# Changing a minibinder against a DUF4296 domain-containing protein

The target is a DUF4296 domain-containing protein from a Bacteroidales bacterium.

Target sequence: MEKYFLIEIINFVVHKGNKKHPMRKFISTLAIFAAMIQYAPAIAQSQEIDPIDLASKMVDQLIKDYDIDVAQAFKVDTMLQNSYTAYYAELDKLTKSGAVTSQSYQYLSDKWGDYIDKAFEKIFTTEQWNKYMKGDNGKSKKKRDKRLAELQDAINK

Starting binder: MTKEEQIELALILAKYFREDLQEKVDETGKLTQEDLVEILIKNADAFNSNPQMQQDIKKFKEKYS

Computed backbone of the complex, before any changes:
């Protein structure tokens, strides 16, 4: 029974026809991404966090907004699962340390936002990256870059 | 399959066979429909012994039938 199901699935995949889906109008990609990063402390304290589910939701949005291909989607999914897992582990340690400030939460968010954006730049084509930078994601990245630069300058003084 | 369908199948397979997908991407920079089929065939025993994976694929087939 199970071996016939696998064969059935292989045949379905091999012989599946192409159907086009209508393009949705633009919905802000930044709102979903920023919500995942910006509300992370409250989510970590009040709900179970599933990096697999979060990564999948982000990939779905990137398909819609940037028309990413199969290899890009896999690379983004892998990178996001690893990044979210590490971020939430670090967030948990920060929260449990008892020496938390809004500045320490902001830095943690900025550190991982910077990491994720650098990974997107490597994964996206130049056209996709330019589109990403034109919108709200680009504005957020510019603000974050300024915060990180100011922090680095303060340390070096 | 459409690109969206191929992506969804690839992400289902990534839950169970991420290293196999990574190897294909490292080798060619691509993930083709043929690659996904090859990974399913290679891992037939794991597929046949994993009810959760079978359910994920069944839902995929139903969604795109």
């Amino acid at each position: 029974m199970e071996k016939y199901f696998l064969i059935e699935i292989i045949n379905f995949v091999v012989h599946k026809g192409n159907k086009k889906h209508p393009m949705r109008k633009f919905i802000s990609t930044l709102a979903i991404f920023a919500a995942m990063i910006q509300y992370a402390p409250a989510i970590a304290q009040s709900q179970e966090i599933d990096p697999i589910d979060l990564a999948s939701k982000m990939v779905d949005q990137l398909i819609k907004d940037y028309d990413i291909d199969v290899a890009q989607a896999f690379k983004v999914d892998t990178m996001l699962q690893n990044s979210y897992t590490a971020y939430y582990a670090e967030l948990d340690k920060l929260t449990k340390s008892g020496a938390v400030t809004s500045q320490s939460y902001q830095y943690l968010s900025d550190k991982w936002g910077d990491y994720i954006d650098k990974a997107f730049e490597k994964i996206f084509t130049t056209e996709q990256w330019n589109k990403y930078m034109k919108g709200d994601n680009g504005k957020s990245k510019k603000k974050r870059d300024k915060r990180l630069a100011e922090l680095q300058d303060a340390i070096n003084k | 399959m459409t690109k969206e369908e191929q992506i969804e199948l690839a992400l289902i397979l990534a839950k169970y066979f991420r290293e196999d997908l990574q190897e294909k991407v490292d080798e060619t920079g691509k993930l083709t429909q043929e690659d996904l089929v090859e990974i399913l065939i290679k891992n037939a025993d794991a597929f046949n012994s994993n009810p959760q994976m079978q359910q994920d694929i069944k839902k995929f087939k139903e969604k795109y039938s």

All structures and binding outcomes here come from computation, not from experiment.

## What do lysine in place of Leu11 and glutamate in place of Ile41 do to the binder?

Result: The variant is expected to be a stronger binder and becomes the best design so far. Leu11 lay against the target's Val59 and Asp77. Lysine keeps Val59, hydrogen-bonds to Ser56 and forms a salt bridge with Asp60, plausibly a better match for this partly polar patch. Glu41 touches target Ile10 as isoleucine did, and neither change is tested alone.

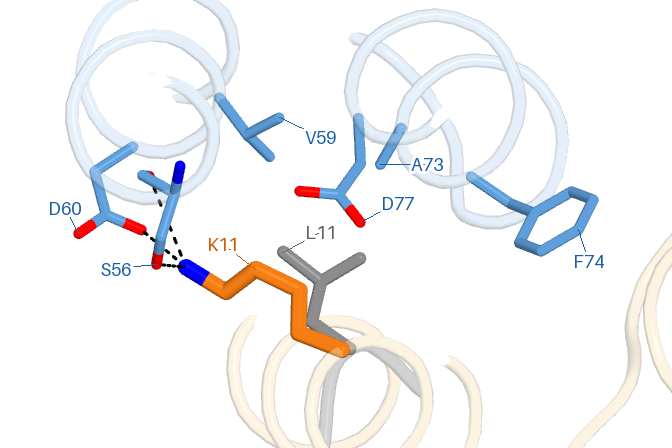
Lysine (new, orange) in place of Leu11 (old, gray), with target residues in blue, including Ser56, Val59 and Asp60. The close-ups each come from a single predicted structure, whose polar contacts are dashed; the text follows the consensus of the predictions, so the two can differ.

## What about leucine in place of both Thr2 and Arg18?

Result: This comes out far behind the best design so far in the prediction, with no reliable binding arrangement. Thr2 touched target Asn18, while Arg18 paired with target Asp77 and hydrogen-bonded to Thr78 and Gln81. Leucine's side chain cannot make those polar bonds, a likely cost.

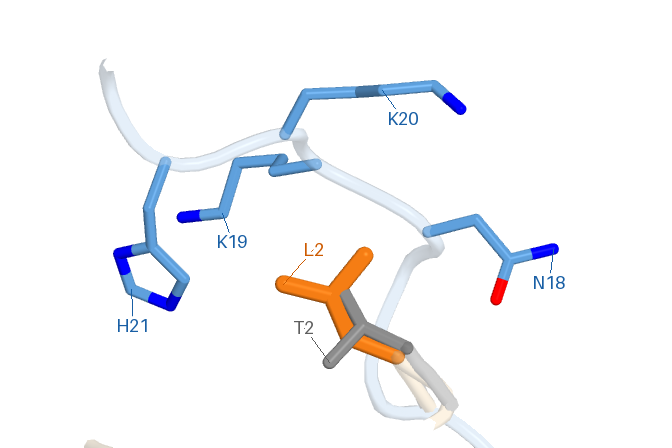
Leucine in place of Thr2, near target Asn18 and Lys19.

## How do glycine in place of Arg18 and isoleucine in place of Val25 fare?

Result: A much weaker binder is expected, and its placement is uncertain. Glycine removes arginine's side chain and tends to loosen helices. Isoleucine adds bulk where valine met target Phe74 and Lys75, so either change could be responsible.

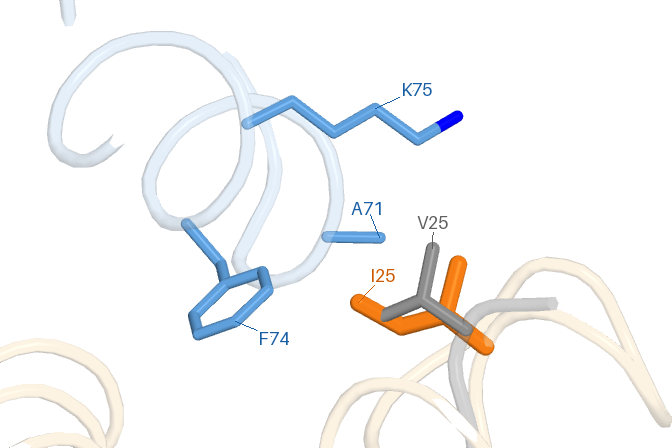
Isoleucine in place of Val25, near target Ala71, Phe74 and Lys75.

## What follows from tyrosine in place of both Arg18 and Leu21, with leucine in place of Ser65?

Result: The variant falls far behind in the prediction, yielding no dependable complex. Arg18 and Leu21 both rested on target Phe74, whereas Ser65 only grazed the target. The new rings may crowd Phe74, and tyrosine lacks the charge to pair with target Asp77.

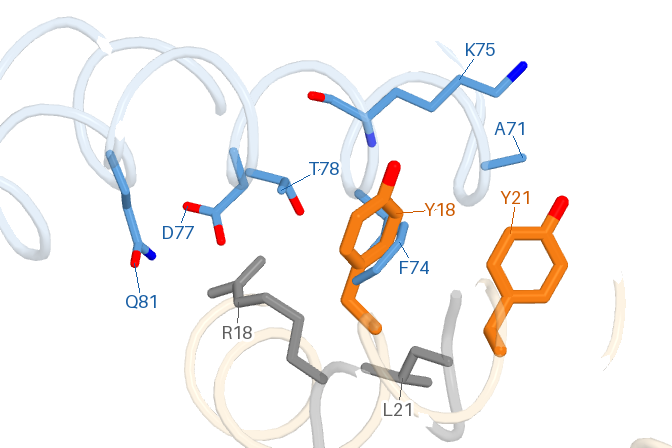
Tyrosines in place of Arg18 and Leu21, overlaid on the earlier design's pose near target Phe74 and Asp77.

## What happens with tyrosine in place of Leu9 and alanine in place of Lys61?

Result: This is expected to be a weaker binder. Lys61 lay along target Ile9 and Phe12 and formed a salt bridge with Glu8; little alanine reaches only Val13. Position 9 shifts from target Val13 to Ile10, and the binder's Met1 loses Val13 and Lys16, so the cost may be spread across both ends of the binder.

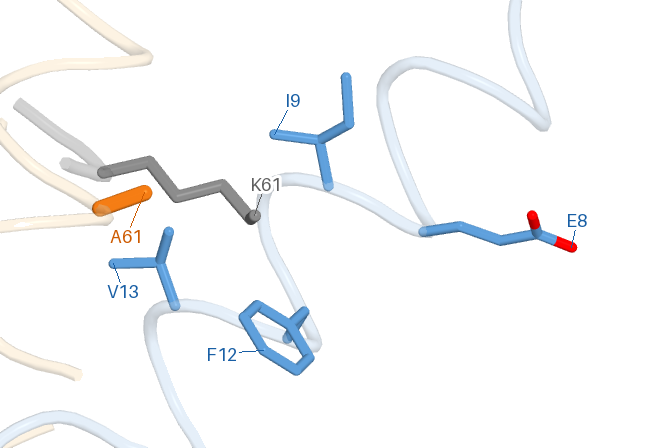
Alanine in place of Lys61, near target Glu8, Ile9, Phe12 and Val13.

## What about phenylalanine in place of Ile7, histidine in place of Gln22 and glutamine in place of Lys61?

Result: The prediction puts this far behind. Phe7 leaves target Val70 for Val59 and Asp77, and the binder's neighboring Lys11 loses its salt bridge, perhaps displaced by the ring. Uncharged Gln61 gives up the pairing with target Glu8, while His22 still meets target Phe74.

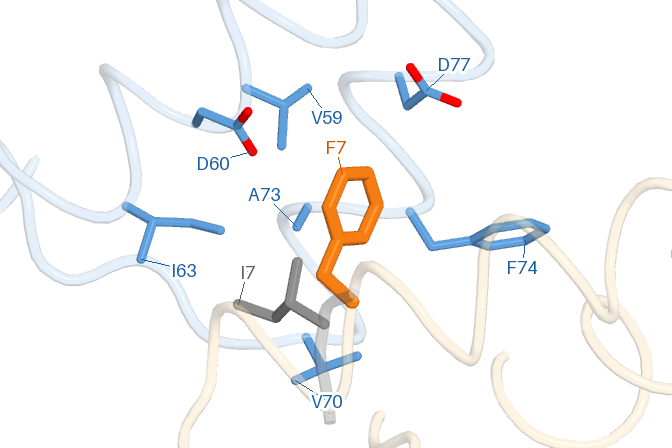
Phenylalanine in place of Ile7, near target Val59, Ile63, Ala73 and Asp77.

## How do aspartate in place of Ala14 and leucine in place of Val37 compare?

Result: Much weaker binding is expected, with no trustworthy pose. Ala14 sat against target Phe74, and aspartate there would put a negative charge beside both that ring and Asp77. Leucine may also disturb the fit Val37 had with target Val13 and Val14.

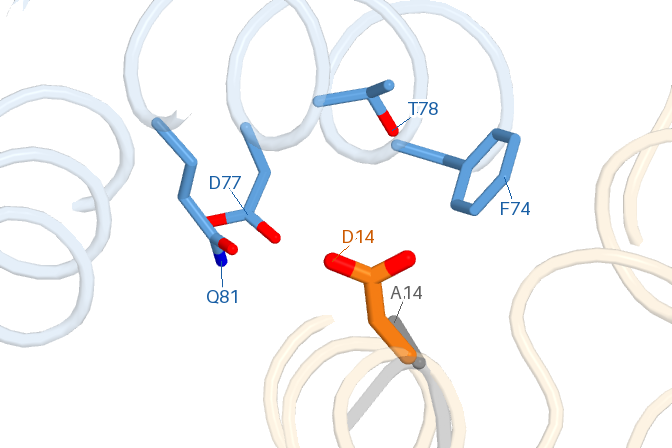
Aspartate in place of Ala14, overlaid on the earlier design's pose near target Phe74 and Asp77.

## What comes of tyrosine in place of Ile7 and histidine in place of Ala14?

Result: The variant lands far behind in the prediction and cannot be placed with confidence. Ile7 nestled among target Ile63, Val70 and Ala73, and Ala14 against Phe74. These nonpolar spots probably have little room for larger, more polar rings.

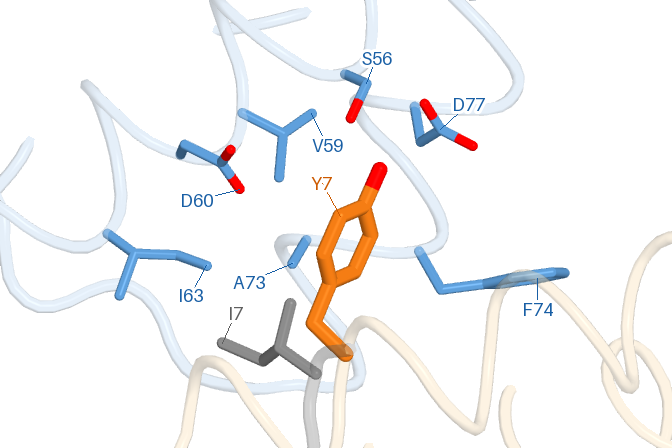
Tyrosine in place of Ile7, near target Val59, Ile63 and Ala73.

## What about lysine in place of Glu8 and phenylalanine in place of Gln22?

Result: This is expected to be a much weaker binder. Lys8 turns a close approach of like charges into a salt bridge with target Asp60, and Phe22 keeps target Phe74 while adding Thr78. Both look helpful, so the contacts do not explain the outcome.

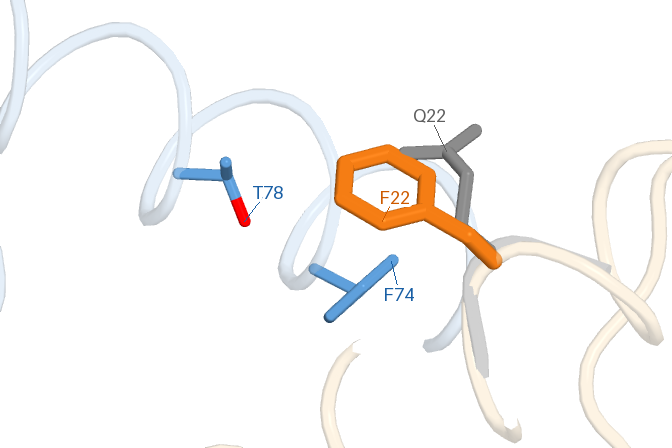
Phenylalanine in place of Gln22, near target Phe74 and Thr78.

## What happens with leucine in place of both Lys11 and Lys61, plus glutamate in place of Val37?

Result: The prediction is about level, and the changes are not kept. Salt bridges to target Asp60 and Glu8 disappear, though the leucines still touch Val59 and Phe12. Glu37 holds target Val13 but loses Val14. Nonpolar packing may compensate, and neither bridge appears indispensable.

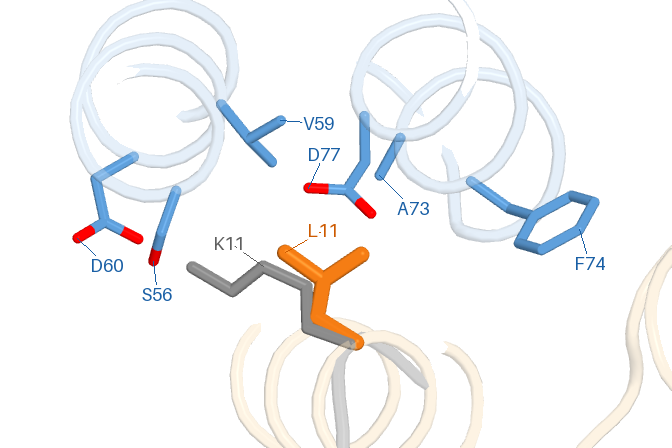
Leucine in place of Lys11, near target Val59, Asp60 and Asp77.

## How do isoleucine in place of Val25 and alanine in place of Ser65 fare?

Result: They come out far behind in the prediction. Ile25 stays on target Phe74 but trades Lys75 for Ala71, which the binder's Leu31 stops touching. Ala65 gains a backbone hydrogen bond to target Lys19. Crowding at position 25 is possible, though such modest shifts hardly explain so large a drop.

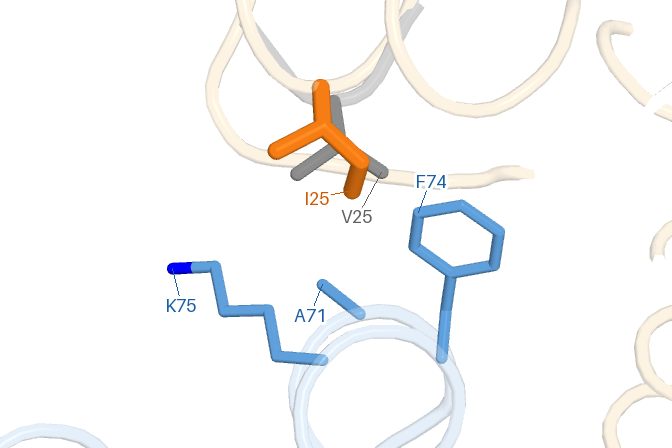
Isoleucine in place of Val25, beside target Ala71, Phe74 and Lys75.

## What follows from leucine in place of Gln6 and methionine in place of Ile57?

Result: The variant comes out ahead in the prediction, and both changes are carried forward. Ile57 touched target Ile9; longer, flexible methionine also reaches Phe5, perhaps covering this greasy surface better. Position 6 only brushes target Val70 before and after, although leucine could help by favoring the binder's helix.

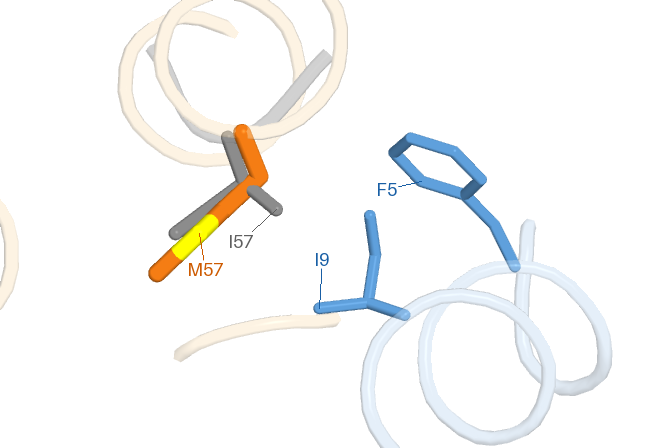
Methionine in place of Ile57, near target Phe5 and Ile9.

## What about aspartate in place of Glu5 and phenylalanine in place of Leu31?

Result: A much weaker binder is expected, and no convincing complex emerges. Shorter aspartate may miss Glu5's salt bridge to target Lys16. A rigid ring may also fit poorly where Leu31 tucked against target Val70, Ala71 and Phe74.

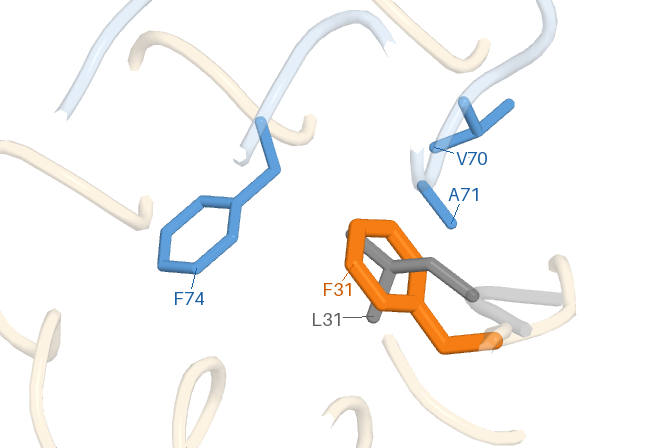
Phenylalanine in place of Leu31, near target Val70, Ala71 and Phe74.

## How do phenylalanine in place of Met57 and asparagine in place of Tyr64 compare?

Result: Predicted binding is about the same, so the best design so far stands. Phe57 retains target Ile9 but not Phe5. Position 64 exchanges a backbone hydrogen bond to target His21 for contact with Phe12, and these shifts may balance.

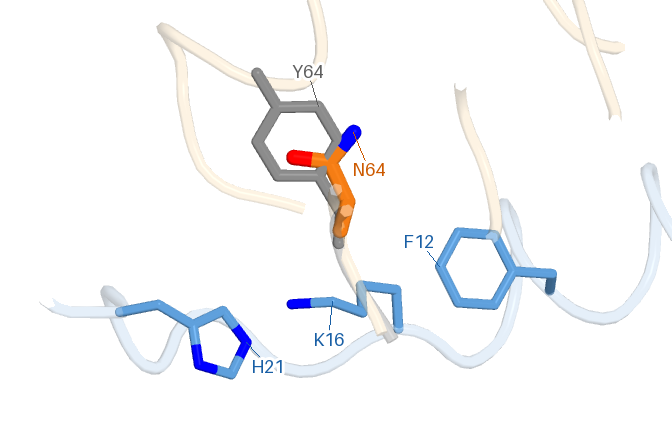
Asparagine in place of Tyr64, near target Phe12, Lys16 and His21.

## What comes of histidine in place of Met1 and asparagine in place of Lys3?

Result: This comes out behind in the prediction. Met1 rested on target Val13 and Lys16, its backbone bonding to Lys16 and Asn18; histidine merely skims Asn18. Neutral Asn3 keeps a hydrogen bond to target Ile68's backbone but loses the Asp67 salt bridge. Together they probably loosen this end of the binder.

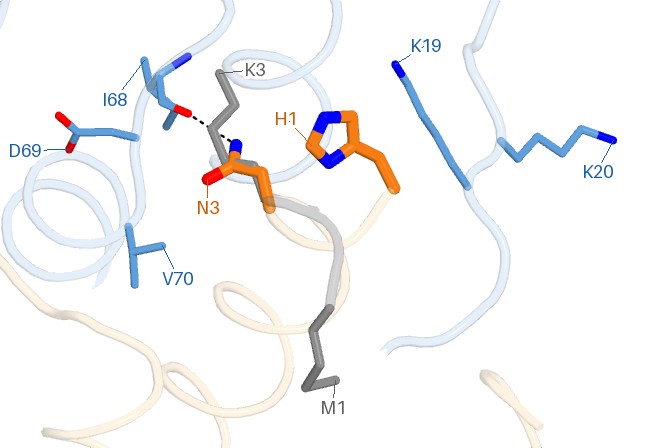
Histidine in place of Met1 and asparagine in place of Lys3, with the old binder overlaid on the new pose near target Lys19 and Ile68.

## What happens with alanine in place of Glu5 and tyrosine in place of Gln54?

Result: The variant roughly ties in the prediction and is not adopted. Ala5 gives up the salt bridge to target Lys16, while Tyr54 meets target Phe5 as glutamine did. The binder's Met1 and Tyr64 pick up target Phe12, so the bridge may be minor or offset by packing.

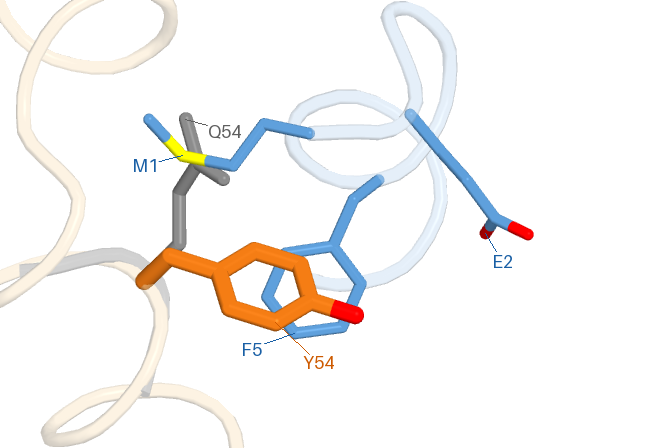
Tyrosine in place of Gln54, near target Glu2 and Phe5.

## What about tyrosine in place of Met1 and asparagine in place of Lys3?

Result: This is expected to be a much weaker binder. Tyr1 touches target Lys16 but lacks methionine's Val13 contact and backbone hydrogen bonds. Asn3 again loses target Asp67. Since both variants at position 1 include Asn3, the separate costs remain unknown.

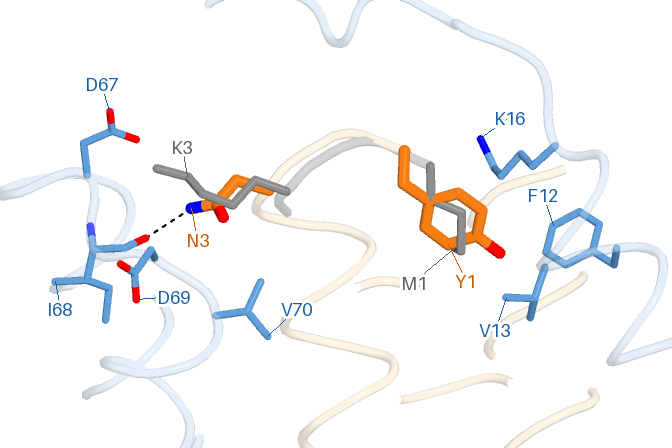
Tyrosine in place of Met1 and asparagine in place of Lys3, near target Val13, Lys16, Asp67 and Ile68.

## How do glutamine in place of both Lys15 and Ser65, and lysine in place of Glu19, fare?

Result: They come out ahead in the prediction and are kept. Lys15 scarcely reached target Ile52; glutamine settles against it and hydrogen-bonds to Gln81, as an amide is well suited to do. Gln65 makes fuller contact with target Phe12, while position 19 has no lasting contact either way. The gain cannot be assigned to one change.

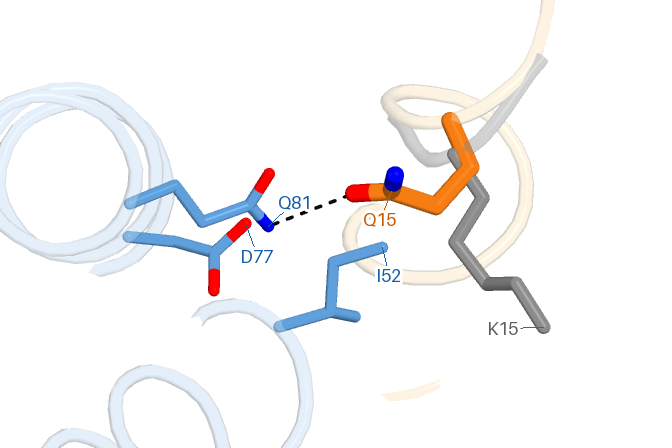
Glutamine in place of Lys15, near target Ile52, Asp77 and Gln81.

## What does this target want from a binder?

That last variant is the best overall and is expected to be a much stronger binder than the starting design. It carries Leu6, Lys11, Gln15, Lys19, Glu41, Met57 and Gln65.

Final binder: MTKEELIELAKILAQYFRKDLQEKVDETGKLTQEDLVEILEKNADAFNSNPQMQQDMKKFKEKYQ

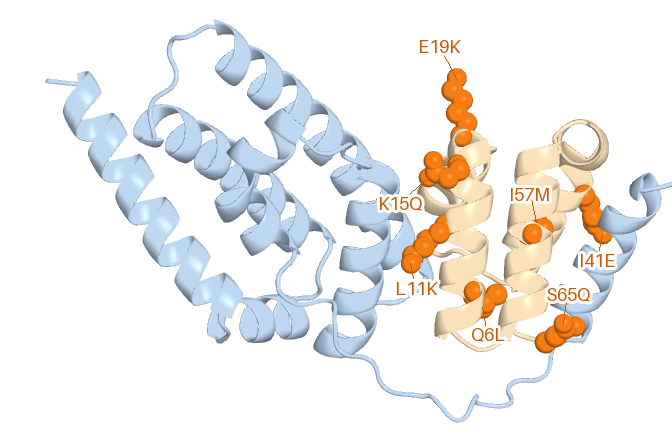
The final complex, with the target pale blue, the binder pale orange and side chains changed from the start as orange spheres.

Because changes came in groups, lessons about single positions are inferences. The predictions favor a close nonpolar fit around target Val70 and Phe74, supplied by the binder's Ile7, Ala14, Leu21, Val25 and Leu31. Beside it, they favor a long, positive Arg18 reaching target Asp77, Thr78 and Gln81, and a hydrogen-bonding Gln15.

At the binder's tip, they favor flexible Met1 on target Val13 and Lys16, together with positive Lys3 at Asp67. Positions 57 and 61 seem to need enough hydrocarbon to cover target Ile9 and Phe12. Lysines at 11 and 61 add salt bridges, though leucines were tolerated in one combination.

The predictions argue most strongly against replacing Arg18 or adding bulk or charge to the nonpolar cluster beside it: every variant that does so comes out far behind.